# Ranking nanobody variants against a bacterial heat-shock protein

The target was a heat-shock protein from Pseudomonadota.

Target sequence: MSGAQRLDKWLWQTRFYKTRGLAQRMCAAGKVRINSQRVRKAHYALKPGDILTFPQGSRIRVVRILAMPERRGPAAEARLCYKDLEPDEVTREAPERGDSGARNNAGDTP

Starting nanobody sequence: EVQLVESGGGLVQPGGSLRLSCAASGFTFRLNEGIGWVRRAPGKGEELVAILYLDDMDTDYADSVKGRFTISADISKNTAYLQMNSLRVEDTAVYYCAKPGSSRSRPRRHWGQGTLVTVSS

Folding the sequences together gives this model.
Amino acid sequence: MSGAQRLDKWLWQTRFYKTRGLAQRMCAAGKVRINSQRVRKAHYALKPGDILTFPQGSRIRVVRILAMPERRGPAAEARLCYKDLEPDEVTREAPERGDSGARNNAGDTP
Amino acid sequence: EVQLVESGGGLVQPGGSLRLSCAASGFTFRLNEGIGWVRRAPGKGEELVAILYLDDMDTDYADSVKGRFTISADISKNTAYLQMNSLRVEDTAVYYCAKPGSSRSRPRRHWGQGTLVTVSS
């Protein structure tokens, strides 16, 4: 058993980023948080239950890991591997974090 | 070996209802998992219809079915369900029950054989 799925590979396999290279760059740039902690290691070992916060295009995504895909499959398969925590509940209940200039930065208060 | 068996499909008129079942064998549903329904309409790709998150029993639905479809599970029977109300012709598809991250053997994206739902006058 491998210890876990790499952060960059998971983000690519689940179709959040179009290429493996983009996923690696987003990790290295410190754009991804895991369980509220900024993570720069693209090979960070994800596990079920981890909560990821990261940009996708102009939006900030918050997801909980359910499973590790075997490969980059169709969108429907990818969608089964996570719970999207941002769309309706977070957006409707939590105020926008735009006050800090970027939503990731608001969640990344030092 | 993990098996998921769908049932409950059939022919129904627009506006009608159907209830699909997904019986699991070879494993038990676990709190850190999800279970979902994926459909494939003729000539189209796969669409996630609904997913149930087993840790908190929360759900998510495709926009096209919100308010009409309800996913549920009976953990003691190892079975998930999809209640489909107010069916429309565009809901016509083969419906598959799916468990994410099932195997490293690169399984088919559909863990079951599927059940056909046809919505037609």

The site on the target comprised a helical stretch (Ala76, Glu77, Arg79, Leu80 and Cys81), strand residues (Arg64, Tyr82 and Lys83) and loop residues (Leu66 through Arg71, and Pro74). Numbering runs sequentially along each chain and follows no antibody scheme. The nanobody's three variable loops are called CDR1, CDR2 and CDR3.

All structures and all effects on binding were computational predictions, not measured in an experiment. Every swap was made in the nanobody, and each variant was compared with its parent, the best design up to that point.

## 1. Ile51 and Arg104

The first variant changed isoleucine 51 to leucine and arginine 104 to glutamine. Ile51, in CDR2, rested against target Leu80, while Arg104, in CDR3, had no consistent partner.

The variant ranked far lower than the parent and could not be placed reliably on the target. Leucine's different branching may have fitted poorly against Leu80, but the two swaps were not tested separately.

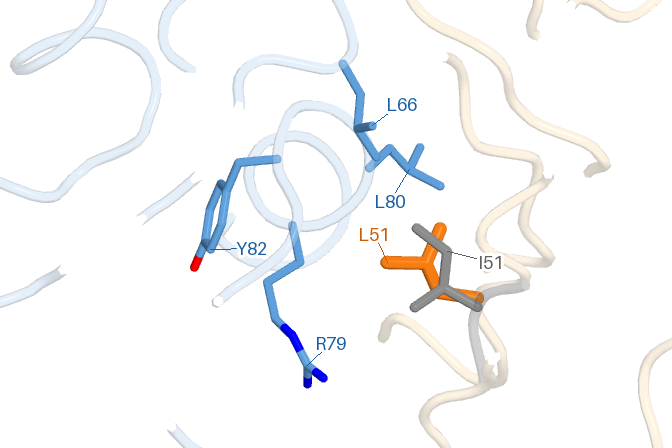
Isoleucine 51 (gray, the old side chain) to leucine (orange, the new one), with target Leu66, Arg79, Leu80 and Tyr82 in blue. The close-ups each come from a single predicted structure, whose polar contacts are dashed; the discussion ignores those that don't recur across predictions.

## 2. Tyr53 and Arg104

This variant swapped tyrosine 53 to glutamate and arginine 104 to tyrosine. Tyr53, in CDR2, lay against target Leu66 and Lys83 and hydrogen-bonded to Arg79. Nanobody Arg104 made no lasting contact.

The pair ranked far lower, leaving the complex uncertain. Loss of the aromatic ring's packing was a plausible cause, although the swap at 104 may have contributed.

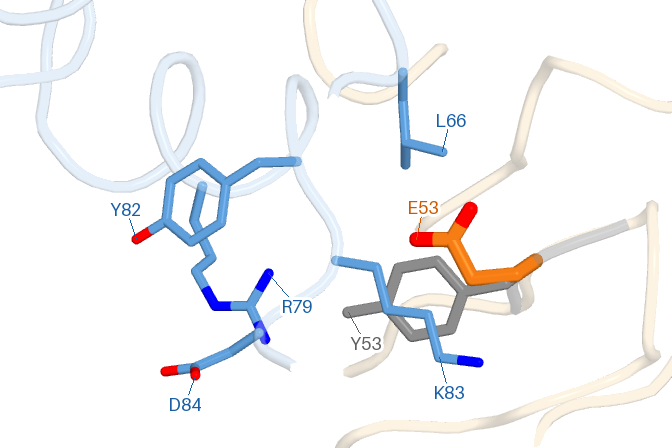
Tyrosine 53 to glutamate, overlaid on the parent's pose near target Leu66, Arg79 and Lys83.

## 3. Glu33

A single CDR1 swap took glutamate 33 to serine. The glutamate had no regular contact with the target.

Ranking far higher, this variant became the parent. Ser33 packed against target Leu66 and hydrogen-bonded to its backbone. A small, neutral side chain probably suited this hydrophobic neighbor better than a longer, charged one, which is costly to remove from water.

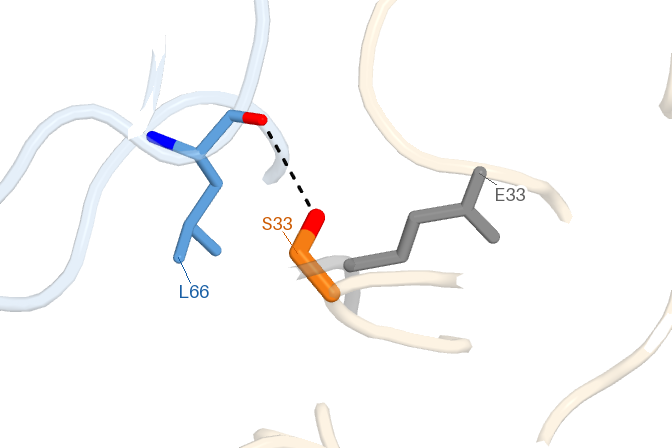
Glutamate 33 to serine, beside target Leu66.

## 4. Ser33 and Asp58

Next came serine 33 to isoleucine and aspartate 58 to tryptophan. Ser33 touched target Leu66 and bonded to its backbone, while Asp58, in CDR2, lay against target Lys83 in a salt bridge.

The result ranked far lower, with no dependable model of the complex. Both swaps added bulk and removed a group that had made a polar contact, so either could have been responsible.

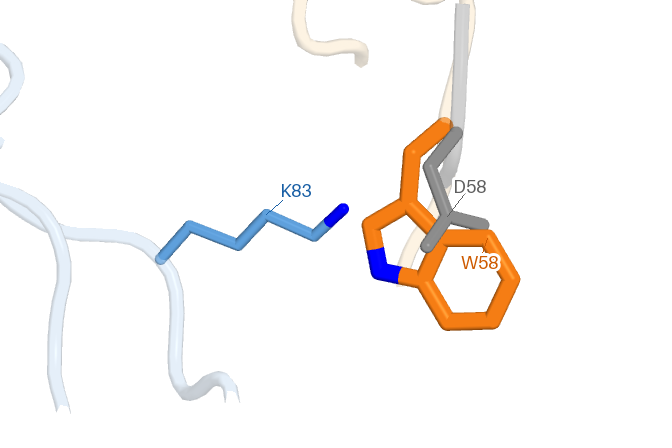
Aspartate 58 to tryptophan, overlaid on the parent's pose beside target Lys83.

## 5. Ser33 and Gly101

Serine 33 to leucine was combined with glycine 101 to leucine. Ser33 engaged target Leu66, and Gly101, in CDR3, grazed target Ala67 through Glu70 as well as Cys81.

This combination ranked far lower, and its placement was unresolved. Glycine allows a close approach and unusual backbone angles, so leucine may have crowded the target or distorted CDR3. Crowding at position 33 was also possible.

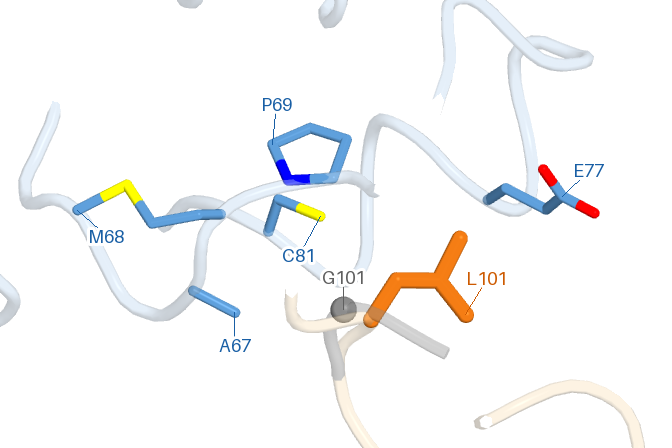
Glycine 101 to leucine, among target Ala67, Met68, Pro69, Glu77 and Cys81.

## 6. Tyr53

The only swap here was tyrosine 53 to histidine. In this parent, the tyrosine leaned on target Leu66 and Lys83.

Histidine ranked far lower and yielded no trustworthy pose. Because this swap stood alone, it showed that position 53 itself mattered. The smaller, more polar ring probably could not cover Leu66 and the hydrocarbon stem of Lys83 as tyrosine had.

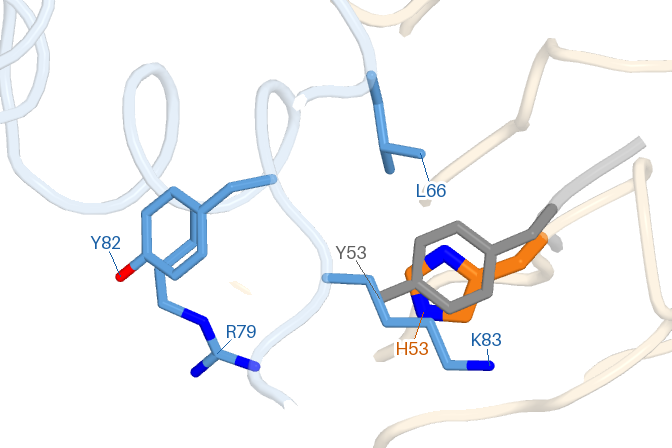
Tyrosine 53 to histidine, with target Leu66, Arg79, Tyr82 and Lys83.

## 7. Tyr53

Another single swap, tyrosine 53 to aspartate, replaced the same ring lying against target Leu66 and Lys83.

The variant ranked far lower, with no clear position on the target. An acid might seem a natural partner for the basic residues nearby, but this position appeared to need a broad packing surface more than a complementary charge.

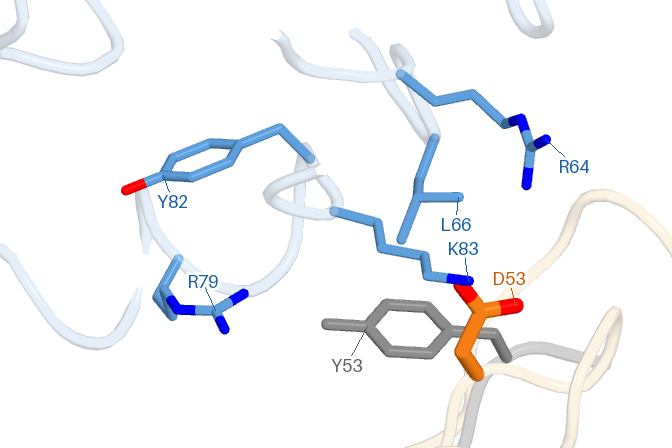
Tyrosine 53 to aspartate, near target Arg64, Leu66, Arg79 and Lys83.

## 8. Ser33 and Asp56

This variant changed serine 33 to isoleucine and aspartate 56 to leucine. Ser33 packed and hydrogen-bonded at target Leu66, while Asp56, in CDR2, formed salt bridges with target Arg64 and Lys83.

It ranked lower. Ile33 still touched Leu66 but lacked the hydrogen bond, and Leu56 merely rested against Arg64. Nanobody Asp60 gained a salt bridge to Lys83, while Asp58 stopped packing there. The lost polar contacts probably outweighed the gain. Since isoleucine could be accommodated at 33, Trp58 became the likelier cause of the larger drop in variant 4.

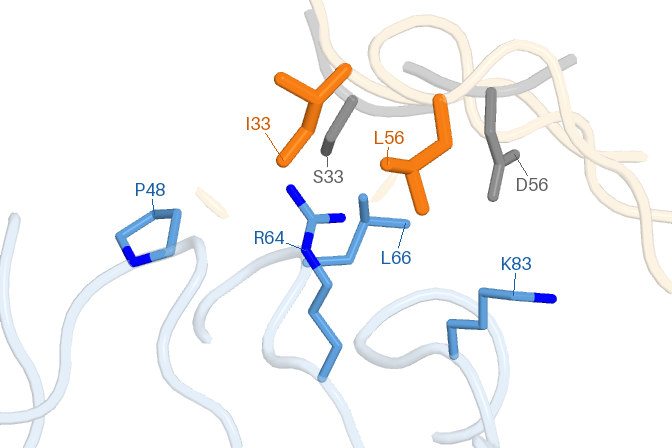
Serine 33 to isoleucine and aspartate 56 to leucine, with target Pro48, Arg64, Leu66 and Lys83.

## 9. Ser33 and Pro107

Serine 33 to proline was paired with proline 107 to glycine. Ser33 had its packing and hydrogen bond at target Leu66, whereas Pro107, in CDR3, had no stable contact.

The variant ranked higher, and both swaps were carried forward. Pro33 lay against Leu66 without the hydrogen bond, and nanobody Pro100 switched from target Leu80 to Leu66. Gly107 found no steady partner, so any benefit from it was presumably indirect, perhaps through a more flexible loop.

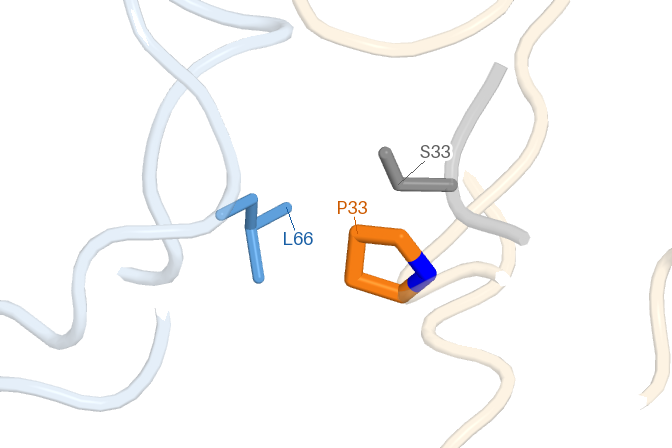
Serine 33 to proline, next to target Leu66.

## 10. Pro33

The swap of proline 33 to serine replaced the ring touching target Leu66 while leaving nanobody Gly107 in place.

The ranking was essentially unchanged, and the parent kept its proline. Ser33 touched Leu66 and recovered the hydrogen bond, while nanobody Arg104 gained a backbone hydrogen bond to target Glu77. With serine and proline nearly equivalent here, Gly107 was the likely source of the preceding gain.

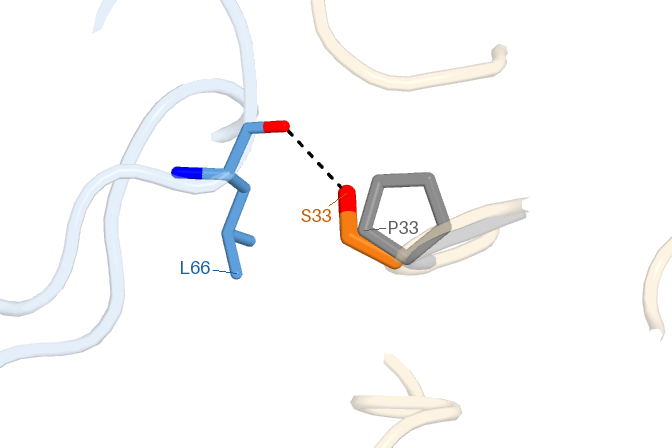
Proline 33 to serine, next to target Leu66.

## 11. Ser105 and Arg108

Two CDR3 swaps followed, serine 105 to histidine and arginine 108 to alanine. Ser105 had no persistent contact, and Arg108 only brushed target Glu70.

This variant ranked about level with the parent and was not kept. His105 grazed target Arg71, Ala108 had no regular partner, and nanobody Arg104 made a backbone hydrogen bond to target Glu77. Neither replaced side chain seemed to contribute much.

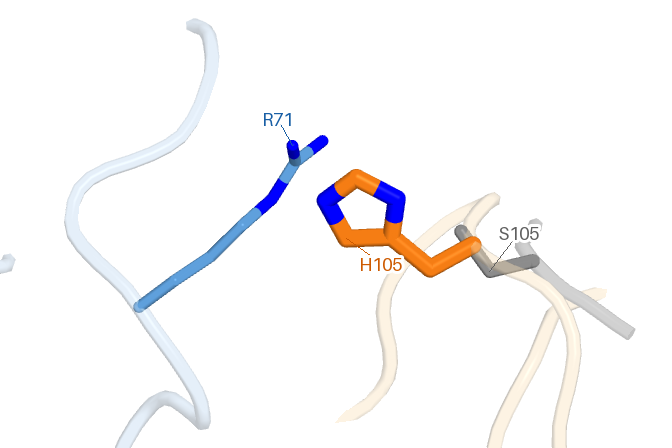
Serine 105 to histidine, near target Arg71.

## 12. Pro33 and Arg109

Here proline 33 to serine accompanied arginine 109 to isoleucine. Pro33 touched target Leu66, and Arg109, in CDR3, lay along target Glu70 in a salt bridge.

The pair ranked lower. The nanobody shifted, with Ile109 settling against target Leu80 and Cys81 and Ser33 holding no steady contact. Nanobody Asp55 and Asp56 both lost their salt bridges to target Arg64. Since the serine swap alone had been neutral, the swap at 109 probably caused the decline by removing a charged anchor.

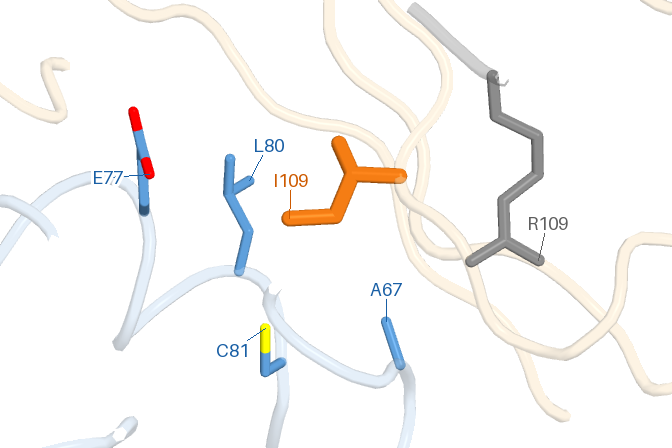
Arginine 109 to isoleucine, with the parent overlaid on the new pose near target Ala67, Glu77, Leu80 and Cys81.

## 13. Ile51 and Tyr53

This variant took isoleucine 51 to tyrosine and tyrosine 53 to aspartate. Ile51 contacted target Leu80, and Tyr53 covered target Leu66 and Lys83.

It ranked far lower, and no reliable arrangement emerged. Asp53 alone had produced a similar fall in an earlier parent, so little could be concluded about tyrosine at 51.

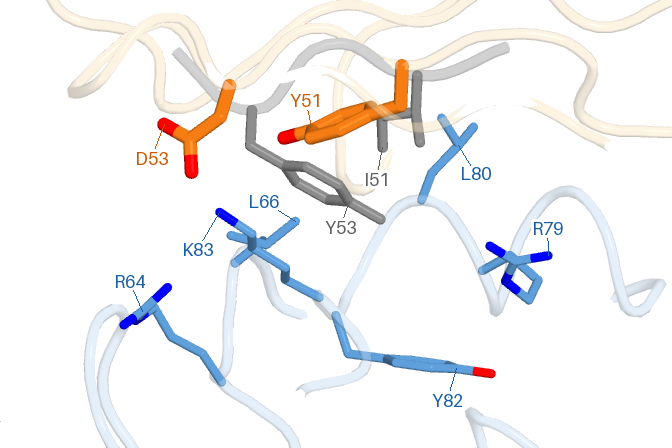
Isoleucine 51 to tyrosine and tyrosine 53 to aspartate, with target Leu66, Arg79, Leu80 and Lys83.

## 14. Ile51 and Arg106

The swaps were isoleucine 51 to methionine and arginine 106 to tyrosine. Ile51 sat against target Leu80. Arg106, in CDR3, had no steady contact in this parent, although in the starting design it had lain against the like-charged target Arg71.

This design ranked higher and became the parent. Met51 preserved the Leu80 contact, and Tyr106 packed against target Glu70 and Arg71. Nanobody Arg108 gained a backbone hydrogen bond to Glu70, while framework Trp111 lost its packing against target Glu77. Tyrosine plausibly supplied contact surface without charge repulsion, and flexible methionine may have adapted well to Leu80, but neither could be credited alone.

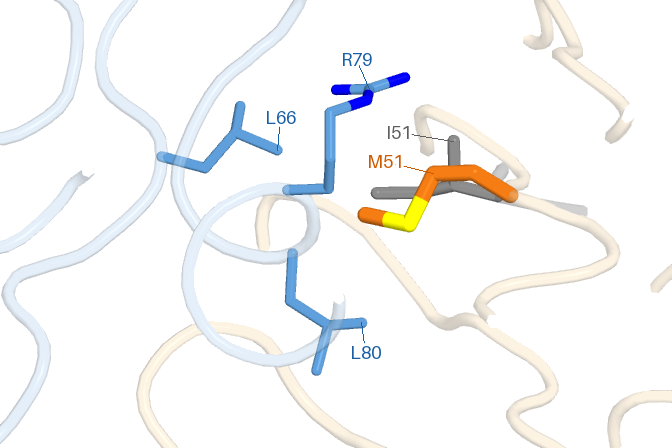
Isoleucine 51 to methionine, with target Leu66, Arg79 and Leu80.

## 15. Asp56 and Gly107

Aspartate 56 to leucine was tested with glycine 107 to threonine. Asp56 formed salt bridges with target Arg64 and Lys83, and Gly107 lightly touched target Glu70.

The variant ranked lower. Leu56 only packed against Arg64, and Thr107 had no consistent contact. As in variant 8, target Lys83 gained a salt bridge from Asp60 and lost the packing of Asp58. Nanobody Trp111 regained target Glu77, but Arg108 and Arg109 lost their hydrogen bonds to target Glu70 and Met68, respectively. Both lost charge pairing and a disturbed CDR3 may have mattered.

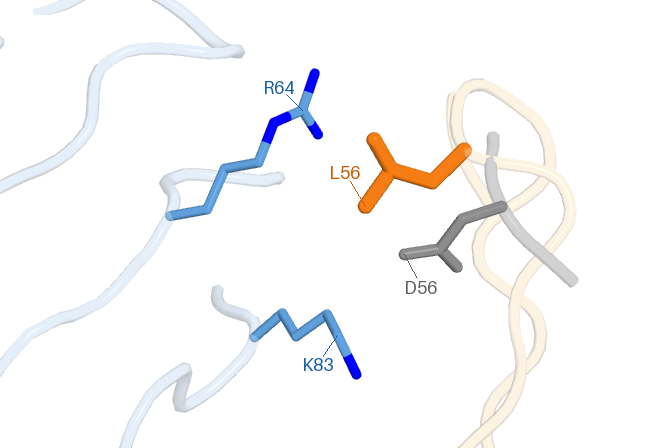
Aspartate 56 to leucine, beside target Arg64 and Lys83.

## 16. Tyr53 and Tyr106

This variant swapped tyrosine 53 to aspartate and tyrosine 106 to aspartate. The first ring rested on target Leu66 and Lys83, the second on target Glu70 and Arg71.

Together the swaps ranked far lower, giving no credible pose. Asp53 could have accounted for the fall by itself, so the effect of Asp106 remained unknown.

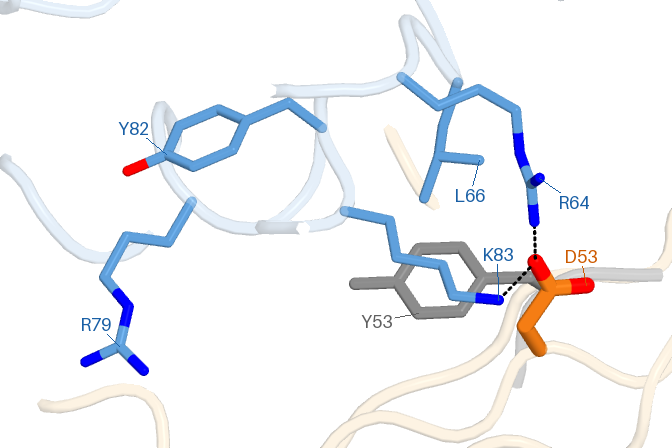
Tyrosine 53 to aspartate, among target Arg64, Leu66, Arg79, Tyr82 and Lys83.

## 17. Pro33 and Lys99

Proline 33 to alanine was combined with lysine 99 to proline. Pro33 contacted target Leu66, while Lys99, near the start of CDR3, just reached target Leu80.

The variant ranked far lower and could not be positioned with confidence. Because position 33 had accepted the similarly small serine, suspicion fell on Pro99, which would restrict the backbone and remove an amide hydrogen. No variant tested it alone.

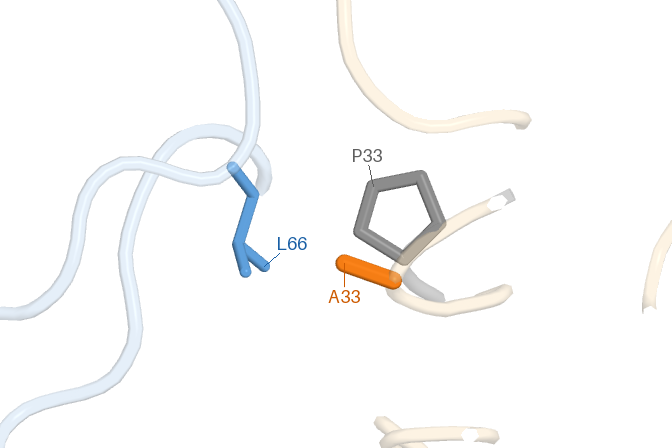
Proline 33 to alanine, overlaid on the parent's pose beside target Leu66.

## The resulting design

Variant 14 was the best overall and ranked far higher than the start. It carried glutamate 33 to proline, isoleucine 51 to methionine, arginine 106 to tyrosine and proline 107 to glycine, and its interface was predicted with confidence.

Final sequence: EVQLVESGGGLVQPGGSLRLSCAASGFTFRLNPGIGWVRRAPGKGEELVAMLYLDDMDTDYADSVKGRFTISADISKNTAYLQMNSLRVEDTAVYYCAKPGSSRSYGRRHWGQGTLVTVSS

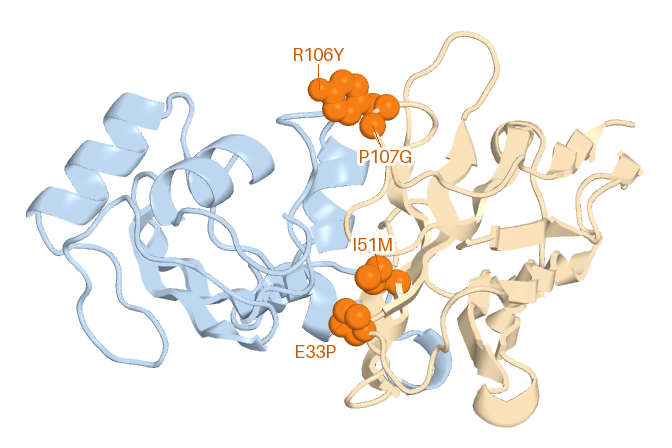
The whole final complex, with the target pale blue, the nanobody pale orange and the side chains that differ from the start as orange spheres.

## What this target wants from a binder

The predictions favored close packing over target Leu66 and Leu80. Nanobody Pro33, Tyr53 and Pro100 covered the former, while Leu48, Met51, Ala98 and Trp111 met the latter. The clearest preferences were tyrosine at 53 and a compact, neutral residue, serine or proline, at 33.

Around this hydrophobic patch, the models favored complementary charges. Nanobody Asp55, Asp56, Asp58 and Asp60 paired with the target's Arg64, Arg79 and Lys83, and nanobody Arg109 paired with target Glu70. The preferred CDR3 also had glycine at 107 and tyrosine at 106, although the tyrosine's contribution was never separated from that of Met51.

The rankings argued most directly against histidine or an acid at 53 and glutamate at 33. Paired swaps also counted against hydrophobic replacements for Asp56, Asp58 or Arg109 and, more tentatively, against leucine at 51 or 101 and proline at 99.